The surface that this nanobody covers on Immunity protein 27, from a bacterial polymorphic toxin system, consists mostly of loops rich in glycine, aromatic and acidic residues, with a smaller contribution from strands. All structures and binding effects described here come from computation, not measurement.

Target sequence: MNSNMIDHSEVEIAGRWIEADGKIRPDEACHRIEQLTEKHLTQIVNSPIGGDWEILYRDPSDGRYWEKTYPQGEMQGGGPPCLRAIDIAEARSKYDVAGS

Starting nanobody: EVQLQASGGGLVQAGGSLRLSCAASGSTISKYGMAWYRQSPGKERELVAKSAGRFIDYADSVKGRFTISNDAAKNTVDLQMNSLKPEDTAVYYCNAFRPGRPSGLGSENNVWGQGTQVTVSS

Folding the sequences together gives this model.
């Protein structure tokens, strides 16, 4: 099982809160995002504005850039994470990536 | 591990202002969402203001009167409270939570400071 890898066709992994027995829990995509950002993707830089809430990563296997954000910030705990592929122009603009 | 210390409470006349401050130690507030909650006697603790990255939210009852602000340099989160009403009387608690984790009131994912009493007299 290569759960720590991202397929070339994937462009977004979006987490979701699920409710069970009166508790809010992360879904499987949330767990996958945390594993990928911890064990596979290389953290490059945090957003100048968003800090640890907007983090740029690079996939060392294919060089793609990914950002981890929390698009449902109104939800409990700031909402579930979302990992989205972005092109280098967006990465440079939003995250001030060196080597432009 | 982050530790939180709230201060700035007191007694104030209706219409007055107070500024609460929550000092963080042991970690930087940039790693956390920050919130202020309050609890009146006989009621459950309720959210007053939340700062989660770019997202800022307020309880309807305080919108336009209260402002949450983070200061990364001082490692503090403040709550500016203007146009205070007697119904704002409560113990105010600051709260830190990690991004992307469920953190309802009873959750172990929350870190709480000690409360600071705000009393608004009519």
């Amino acid at each position: 099982m290569n759960s720590n890898m991202i397929d070339h066709s994937e462009v977004e992994i979006a987490g979701r809160w699920i409710e069970a027995d009166g508790k809010i829990r992360p879904d499987e995509a949330c767990h996958r995002i945390e594993q990928l950002t911890e064990k596979h993707l290389t953290q490059i830089v945090n957003s100048p504005i968003g800090g640890d809430w907007e983090i740029l990563y690079r996939d060392p296997s294919d060089g793609r850039y990914w950002e981890k954000t929390y698009p449902q910030g109104e939800m409990q705990g700031g909402g579930p994470p979302c990992l989205r592929a972005i092109d280098i122009a967006e990465a440079r603009s939003k995250y001030d990536v060196a080597g432009s | 591990e982050v530790q939180l210390q709230a201060s700035g409470g007191g007694l104030v006349q209706a219409g007055g202002s107070l500024r609460l401050s929550c000092a963080a130690s042991g970690s930087t507030i940039s790693k956390y969402g920050m919130a202020w909650y309050r609890q009146s006697p006989g009621k459950e603790r309720e959210l007053v203001a939340k700062s989660a990255g770019r997202f800022i939210d307020y309880a309807d009852s305080v919108k336009g009167r209260f402002t949450i602000s983070n200061d990364a340099a001082k490692n503090t989160v403040d709550l500016q409270m203007n146009s205070l009403k007697p119904e704002d009387t409560a113990v105010y608690y600051c709260n830190a939570f990690r991004p992307g984790r469920p953190s309802g009131l009873g959750s172990e994912n929350n870190v709480w400071g000690q409360g600071t009493q705000v009393t608004v007299s009519s």

Numbering is sequential along each chain and follows no antibody scheme. In the starting binder's CDR2, K50 hydrogen-bonds to the backbone of target G73, E74 and M75, and R54 forms a salt bridge with target E54. Binder A52, also in CDR2, joins F97 and P99 of CDR3 around target W53, while binder P102 rests on the strands. Each mutant is built on and compared with the working design, the best sequence up to that point.

The first mutant pairs A52Y with F55R in CDR2, and its predicted effect is negative. The tyrosine keeps alanine's contact with target W53, reaches G73 and E74, and hydrogen-bonds to the E74 backbone. The arginine trades phenylalanine's packing on target G73 and E74 for a salt bridge to E74 and a hydrogen bond to the P71 backbone. These polar gains may not repay the loss of the F55 ring.

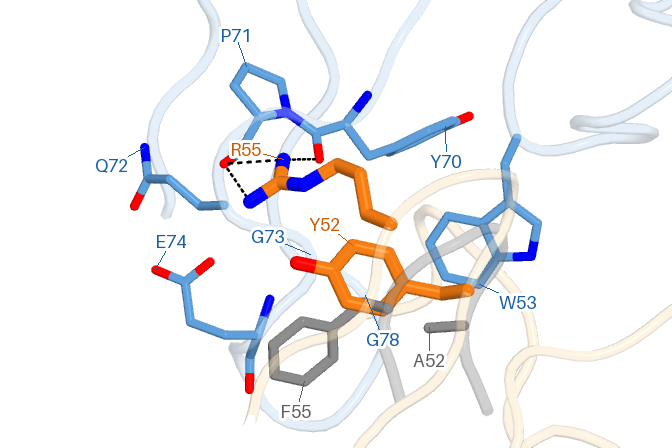
Binder swaps A52Y and F55R near target W53, P71, G73 and E74, with old side chains in gray, new ones in orange and target residues in blue. Throughout, dashed lines are the polar contacts of just the one model drawn; the description keeps to bonds found in a majority of the models.

Combining G33R in CDR1 with F55T is computed to be strongly unfavorable. Binder G33 only grazes target W53, and F55 lies against target G73 and E74; after the swaps, no reliable complex is obtained. Arginine may be too large for the glycine's place, and threonine may cover too little of the loop.

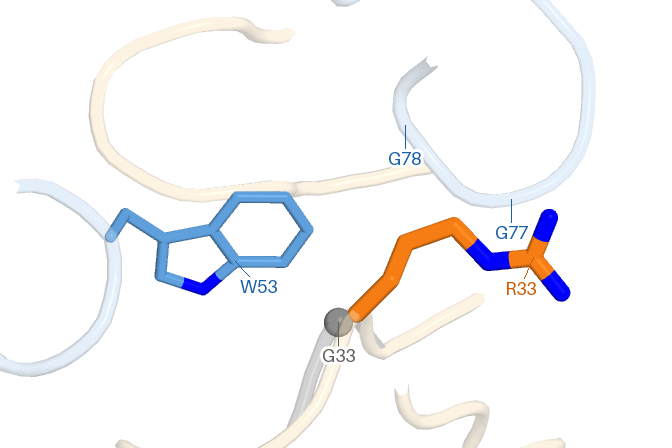
G33R laid onto the earlier design's pose, beside target W53, G77 and G78.

With A52L alone, the nanobody outperforms the starting sequence in silico. Leucine retains the contact with target W53 and extends to G78, while binder P99 gains packing against target D52. A medium-sized aliphatic side chain probably fills space that alanine leaves open, without burying a polar group. This mutant becomes the working design.

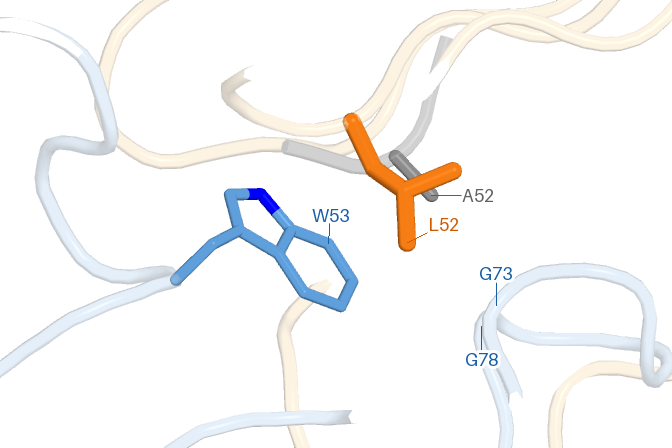
A52L with target W53, G73 and G78.

The swaps L52A, F55R and P102S are together predicted to be very harmful. Alanine gives up target G78, and serine touches target W17 but loses proline's contact with I24. Arginine preserves the packing on target G73 and E74 and adds a salt bridge to E74, which apparently cannot offset thinner nonpolar contact elsewhere.

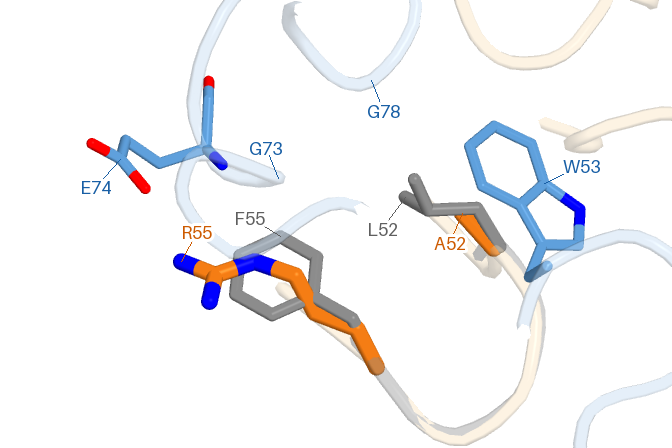
F55R and L52A beside target W53, G73, E74 and G78.

For P99G in CDR3, the predicted effect is strongly negative. Proline sits against target D52, W53 and Y70, whereas the glycine mutant cannot be placed with confidence. The proline ring likely both supplies a nonpolar surface for the aromatic residues and restrains the loop, and glycine does neither.

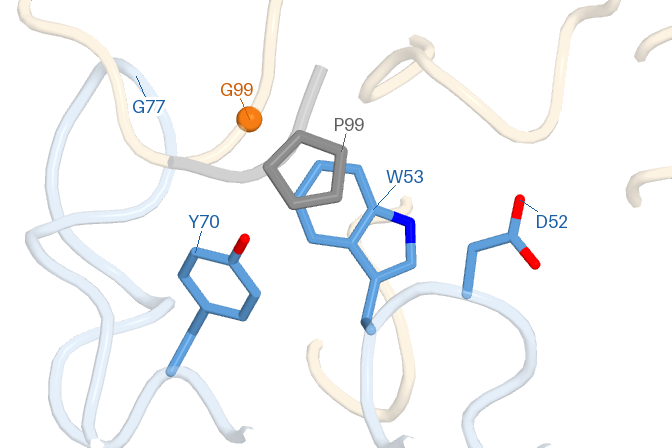
P99G among target D52, W53, Y70 and G77.

A mutant carrying P99D, R101G and P102G underperforms by a wide margin in silico. It removes the proline on target D52, W53 and Y70, the proline on target W17 and I24, and an arginine that makes little contact. No dependable pose results. Plausible causes are a carboxylate next to target D52 and a much more flexible CDR3.

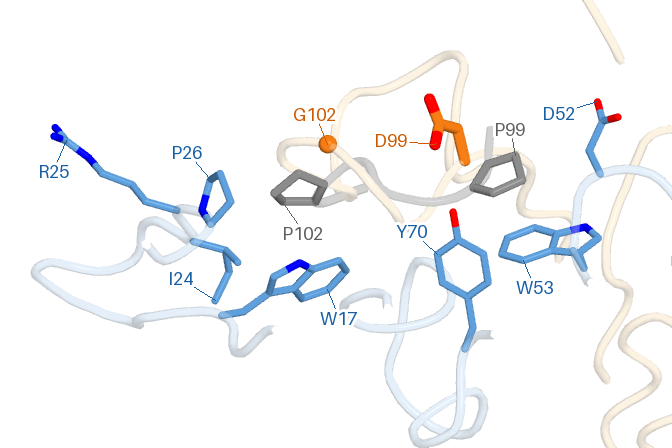
P99D and P102G with target W17, I24, D52, W53 and Y70.

Introducing G53F, D57Y and G100Y is computed to be highly unfavorable. Marginal contacts turn into packing: binder F53 meets target G50 and W53, binder Y57 meets target E74, and binder Y100 meets target W17 and P26. Despite further gains elsewhere, binder K50 loses its hydrogen bond to target G73, binder R54 leaves target I49, and binder P102 leaves target W17. The added bulk seems to displace established interactions.

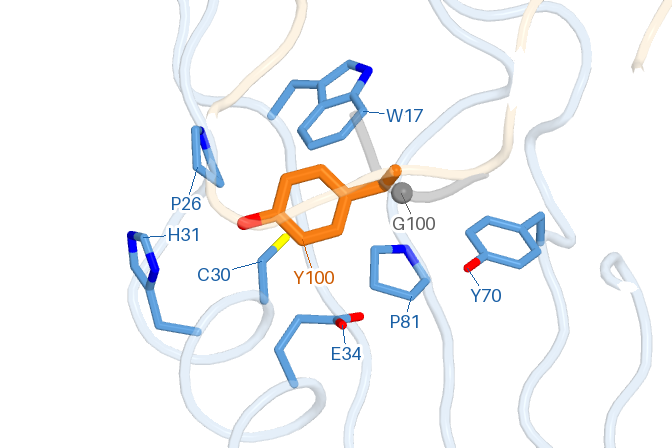
G100Y near target W17, P26, E34 and Y70.

G33S, L52Q and F55D have a large negative predicted effect. Leucine's packing on target W53 and G78 and phenylalanine's on target G73 and E74 give way to an uncertain binding mode. All the new side chains are polar, which may suit this patch poorly, and the aspartate could be repelled by target E74.

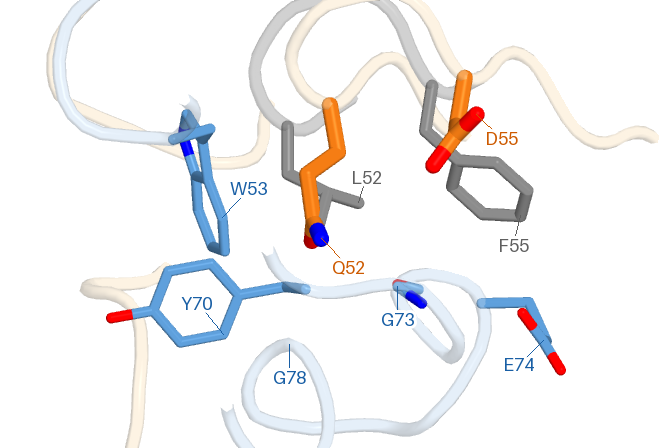
L52Q and F55D alongside target W53, G73, E74 and G78.

On its own, G104D in CDR3 is predicted to be very harmful. In the working design the glycine only brushes target Q76, and the aspartate finds no lasting partner. The contacts do not explain the size of the loss.

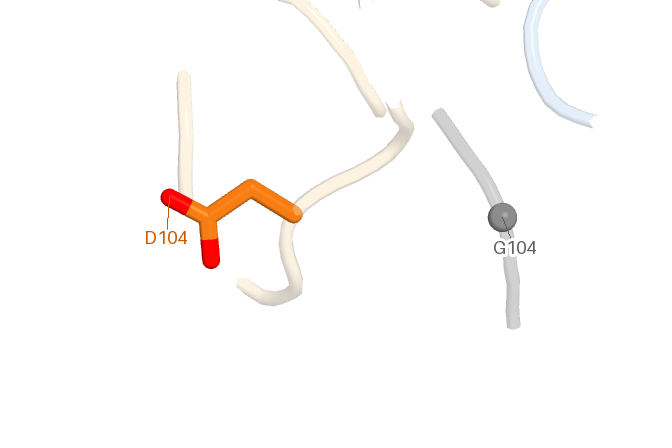
G104D, with the old binder laid onto the new pose and no target residue close enough to draw.

The CDR2 pair G53F and D57R underperforms severely in silico. The glycine lies at the edge of target I49, G50 and W53, and the aspartate at the edge of target E74, but the mutant has no well-defined placement. Although arginine might complement E74, a phenyl ring at binder position 53 may crowd the neighboring target loop.

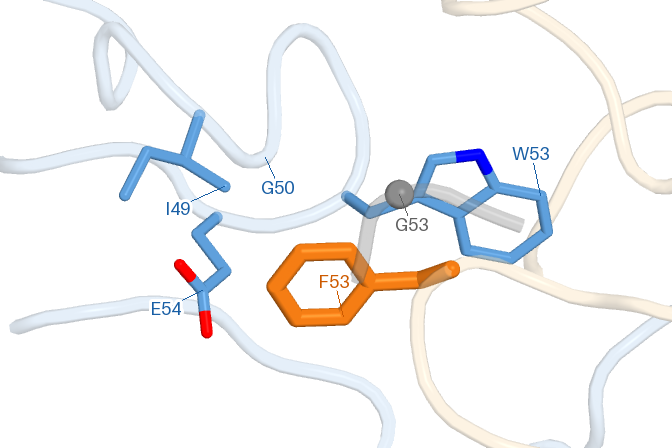
G53F beside target I49, G50, W53 and E54.

The single swap F97W is computed to be strongly unfavorable. Phenylalanine fits against target W53 and G77, and with tryptophan the complex is no longer modelled reliably. The larger ring may be hard to accommodate in this particular sequence background.

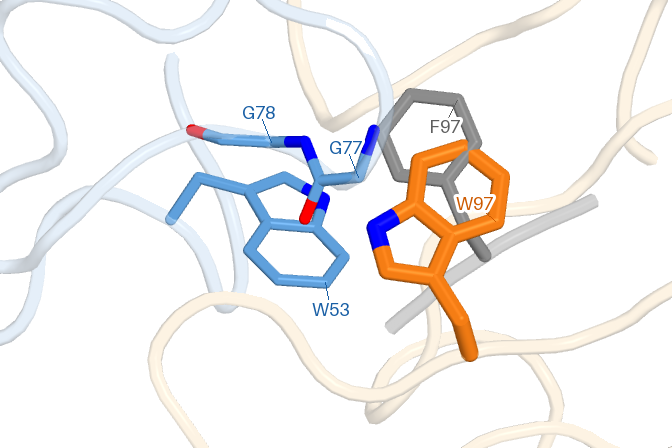
F97W with target W53, G77 and G78.

When G53S accompanies R98Y, the predicted effect is sharply negative. Both original residues make only glancing contact around target W53, and the mutant yields no trustworthy pose. Lost contacts therefore explain little, though a change in loop shape is possible.

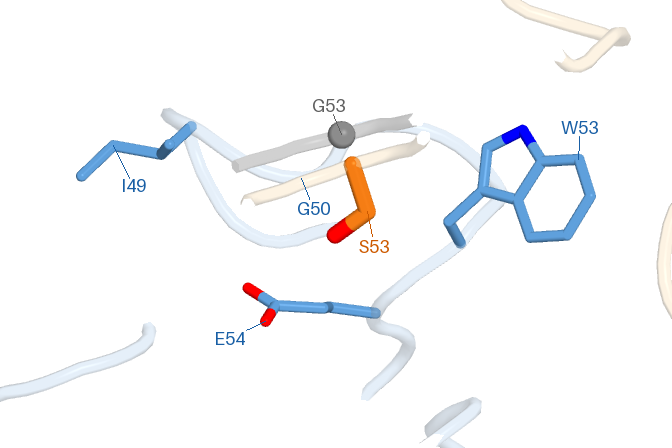
G53S near target I49, G50, W53 and E54.

The combination of D57Y, F97W and G104D is predicted to be helpful. Tryptophan keeps phenylalanine's packing on target W53 and G77 and adds a hydrogen bond to the G77 backbone, which a phenyl ring cannot donate. Binder R98 also gains a salt bridge with target D52, while neither Y57 nor D104 of the binder holds a steady contact. Since F97W and G104D are each very unfavorable alone, the swaps appear to depend on one another, perhaps through loop conformation. All three enter the working design.

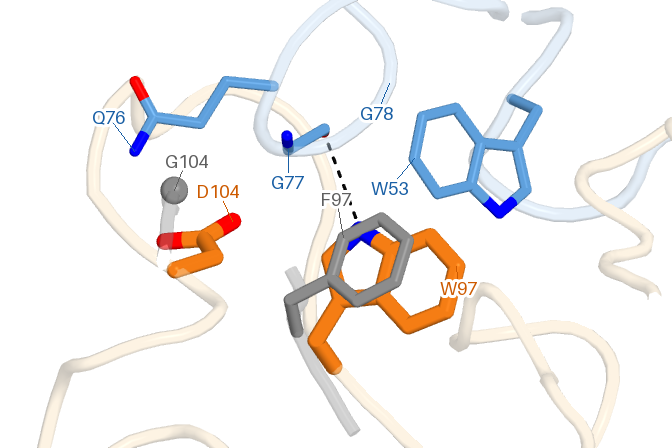
F97W and G104D with target W53, Q76, G77 and G78.

Against this working design, L52I with W97F and P99I underperforms greatly in silico. Each isoleucine touches the same target residues as its predecessor, but phenylalanine forfeits the hydrogen bond to target G77. Binder G100 gains a backbone hydrogen bond there, yet binder S30, K31 and R98 all lose their interactions with target D52. That loss may matter most, although it cannot be assigned to one swap.

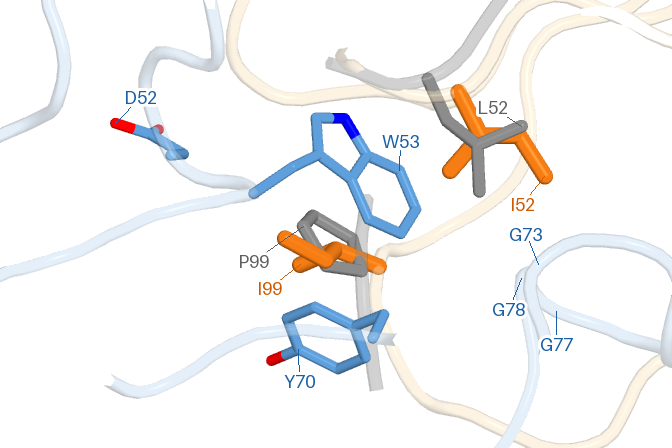
P99I and L52I among target D52, W53, Y70, G73 and G78.

Pairing S30A with P99I is computed to be highly unfavorable. Beforehand, binder S30 shares a backbone hydrogen bond with target D52, and binder P99 contacts target D52, W53 and Y70; afterward, the pose is uncertain. Because alanine could in principle make the same backbone bond, loss of the proline is the likelier cause, in keeping with P99G.

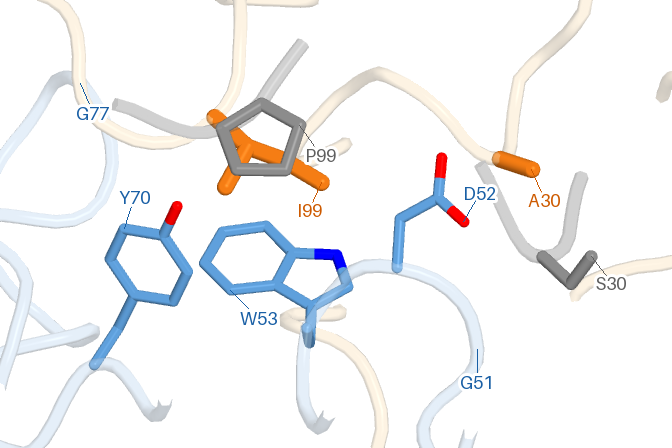
P99I and S30A near target G51, D52, W53 and Y70.

G53P and R98Y together are predicted to be very harmful. Proline presses on target G50 and W53, which glycine hardly reaches, and tyrosine replaces the salt bridge to target D52 with a hydrogen bond and packing. The nanobody shifts, making new contacts elsewhere but losing those of its S30, K31 and Y32 with target D52 and W53. This suggests that the new contacts are a poor exchange for the CDR1 attachment.

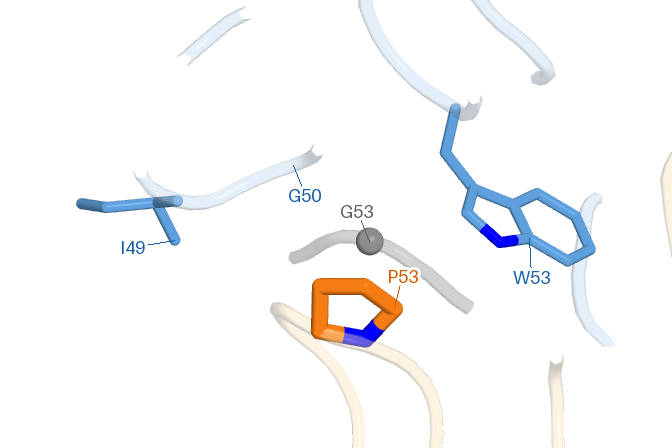
G53P beside target I49, G50 and W53.

For Y32V with W97M, the predicted effect is negative. Valine scarcely meets target W53, and the backbone hydrogen bond made at that position disappears. Methionine still lies against target W53 and G77 but cannot donate tryptophan's hydrogen bond. Binder Y57 gains contact with target E74, while binder S30 and K31 release target D52, again pointing to a loosened CDR1.

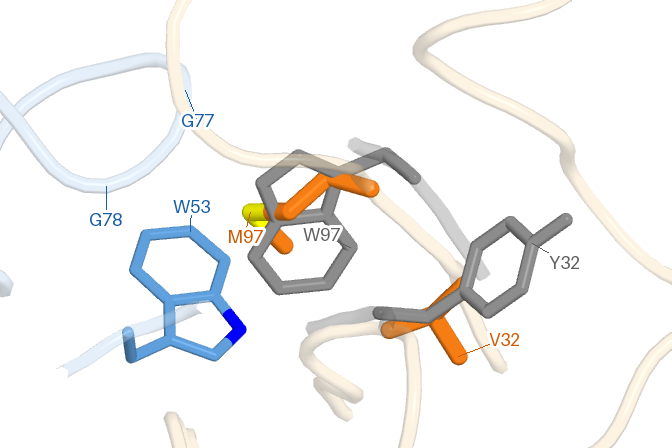
W97M and Y32V with target W53, G77 and G78.

The adjacent CDR3 swaps L105I and G106N are computed to be favorable. Neither position contacts the target consistently before or after, so the contacts offer no explanation; an indirect effect on the loop is possible. Both swaps are kept.

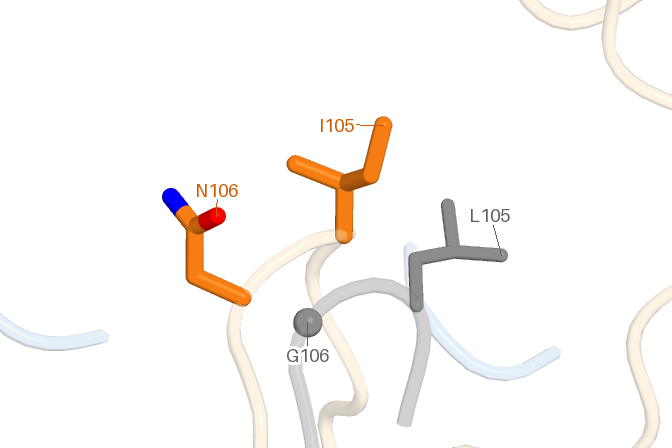
L105I and G106N, with no target residue close enough to draw.

This mutant is the best design overall. It carries A52L, D57Y, F97W, G104D, L105I and G106N, far outperforms the starting nanobody in silico, and has a confidently predicted interface.

Final nanobody: EVQLQASGGGLVQAGGSLRLSCAASGSTISKYGMAWYRQSPGKERELVAKSLGRFIYYADSVKGRFTISNDAAKNTVDLQMNSLKPEDTAVYYCNAWRPGRPSDINSENNVWGQGTQVTVSS

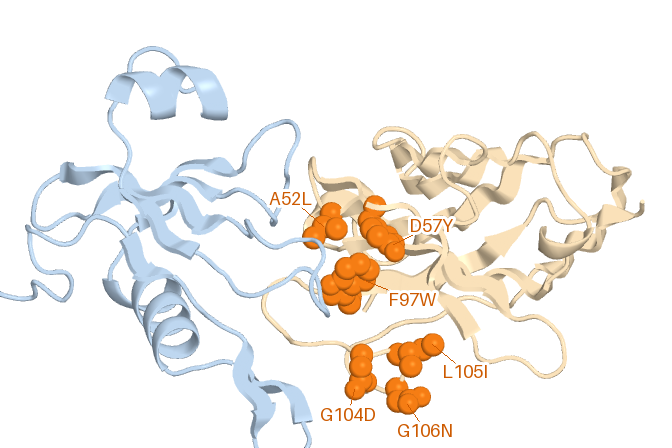
The whole final complex, with the target in pale blue, the binder in pale orange and side chains that differ from the start as orange spheres.

The predictions favor a binder that surrounds target W53 with well-fitted nonpolar side chains: leucine at binder position 52, proline at 99 and an aromatic ring at 97. Tryptophan at 97 adds a hydrogen bond to target G77, but is favored in company with D57Y and G104D and disfavored alone. Around this core, the preferred interface uses binder K50 to hydrogen-bond to the target backbone from G73 to M75, binder F55 to cover that loop, binder R54 to pair with target E54, and binder P102 to rest on the strands near target W17. Target D52 is held by the positive charge of binder R98 and by the binder's S30 and K31, with its Y32 hydrogen-bonding to neighboring target W53.

The predictions disfavor every tested mutant that replaces binder P99, replaces the glycine at binder position 33 or 53, or puts a polar or charged residue at 55, although among these only position 99 is tested alone. Added bulk or an extra salt bridge is not enough when existing packing or backbone hydrogen bonds are lost, and swaps at positions with no steady target contact are best judged in the context of the whole sequence.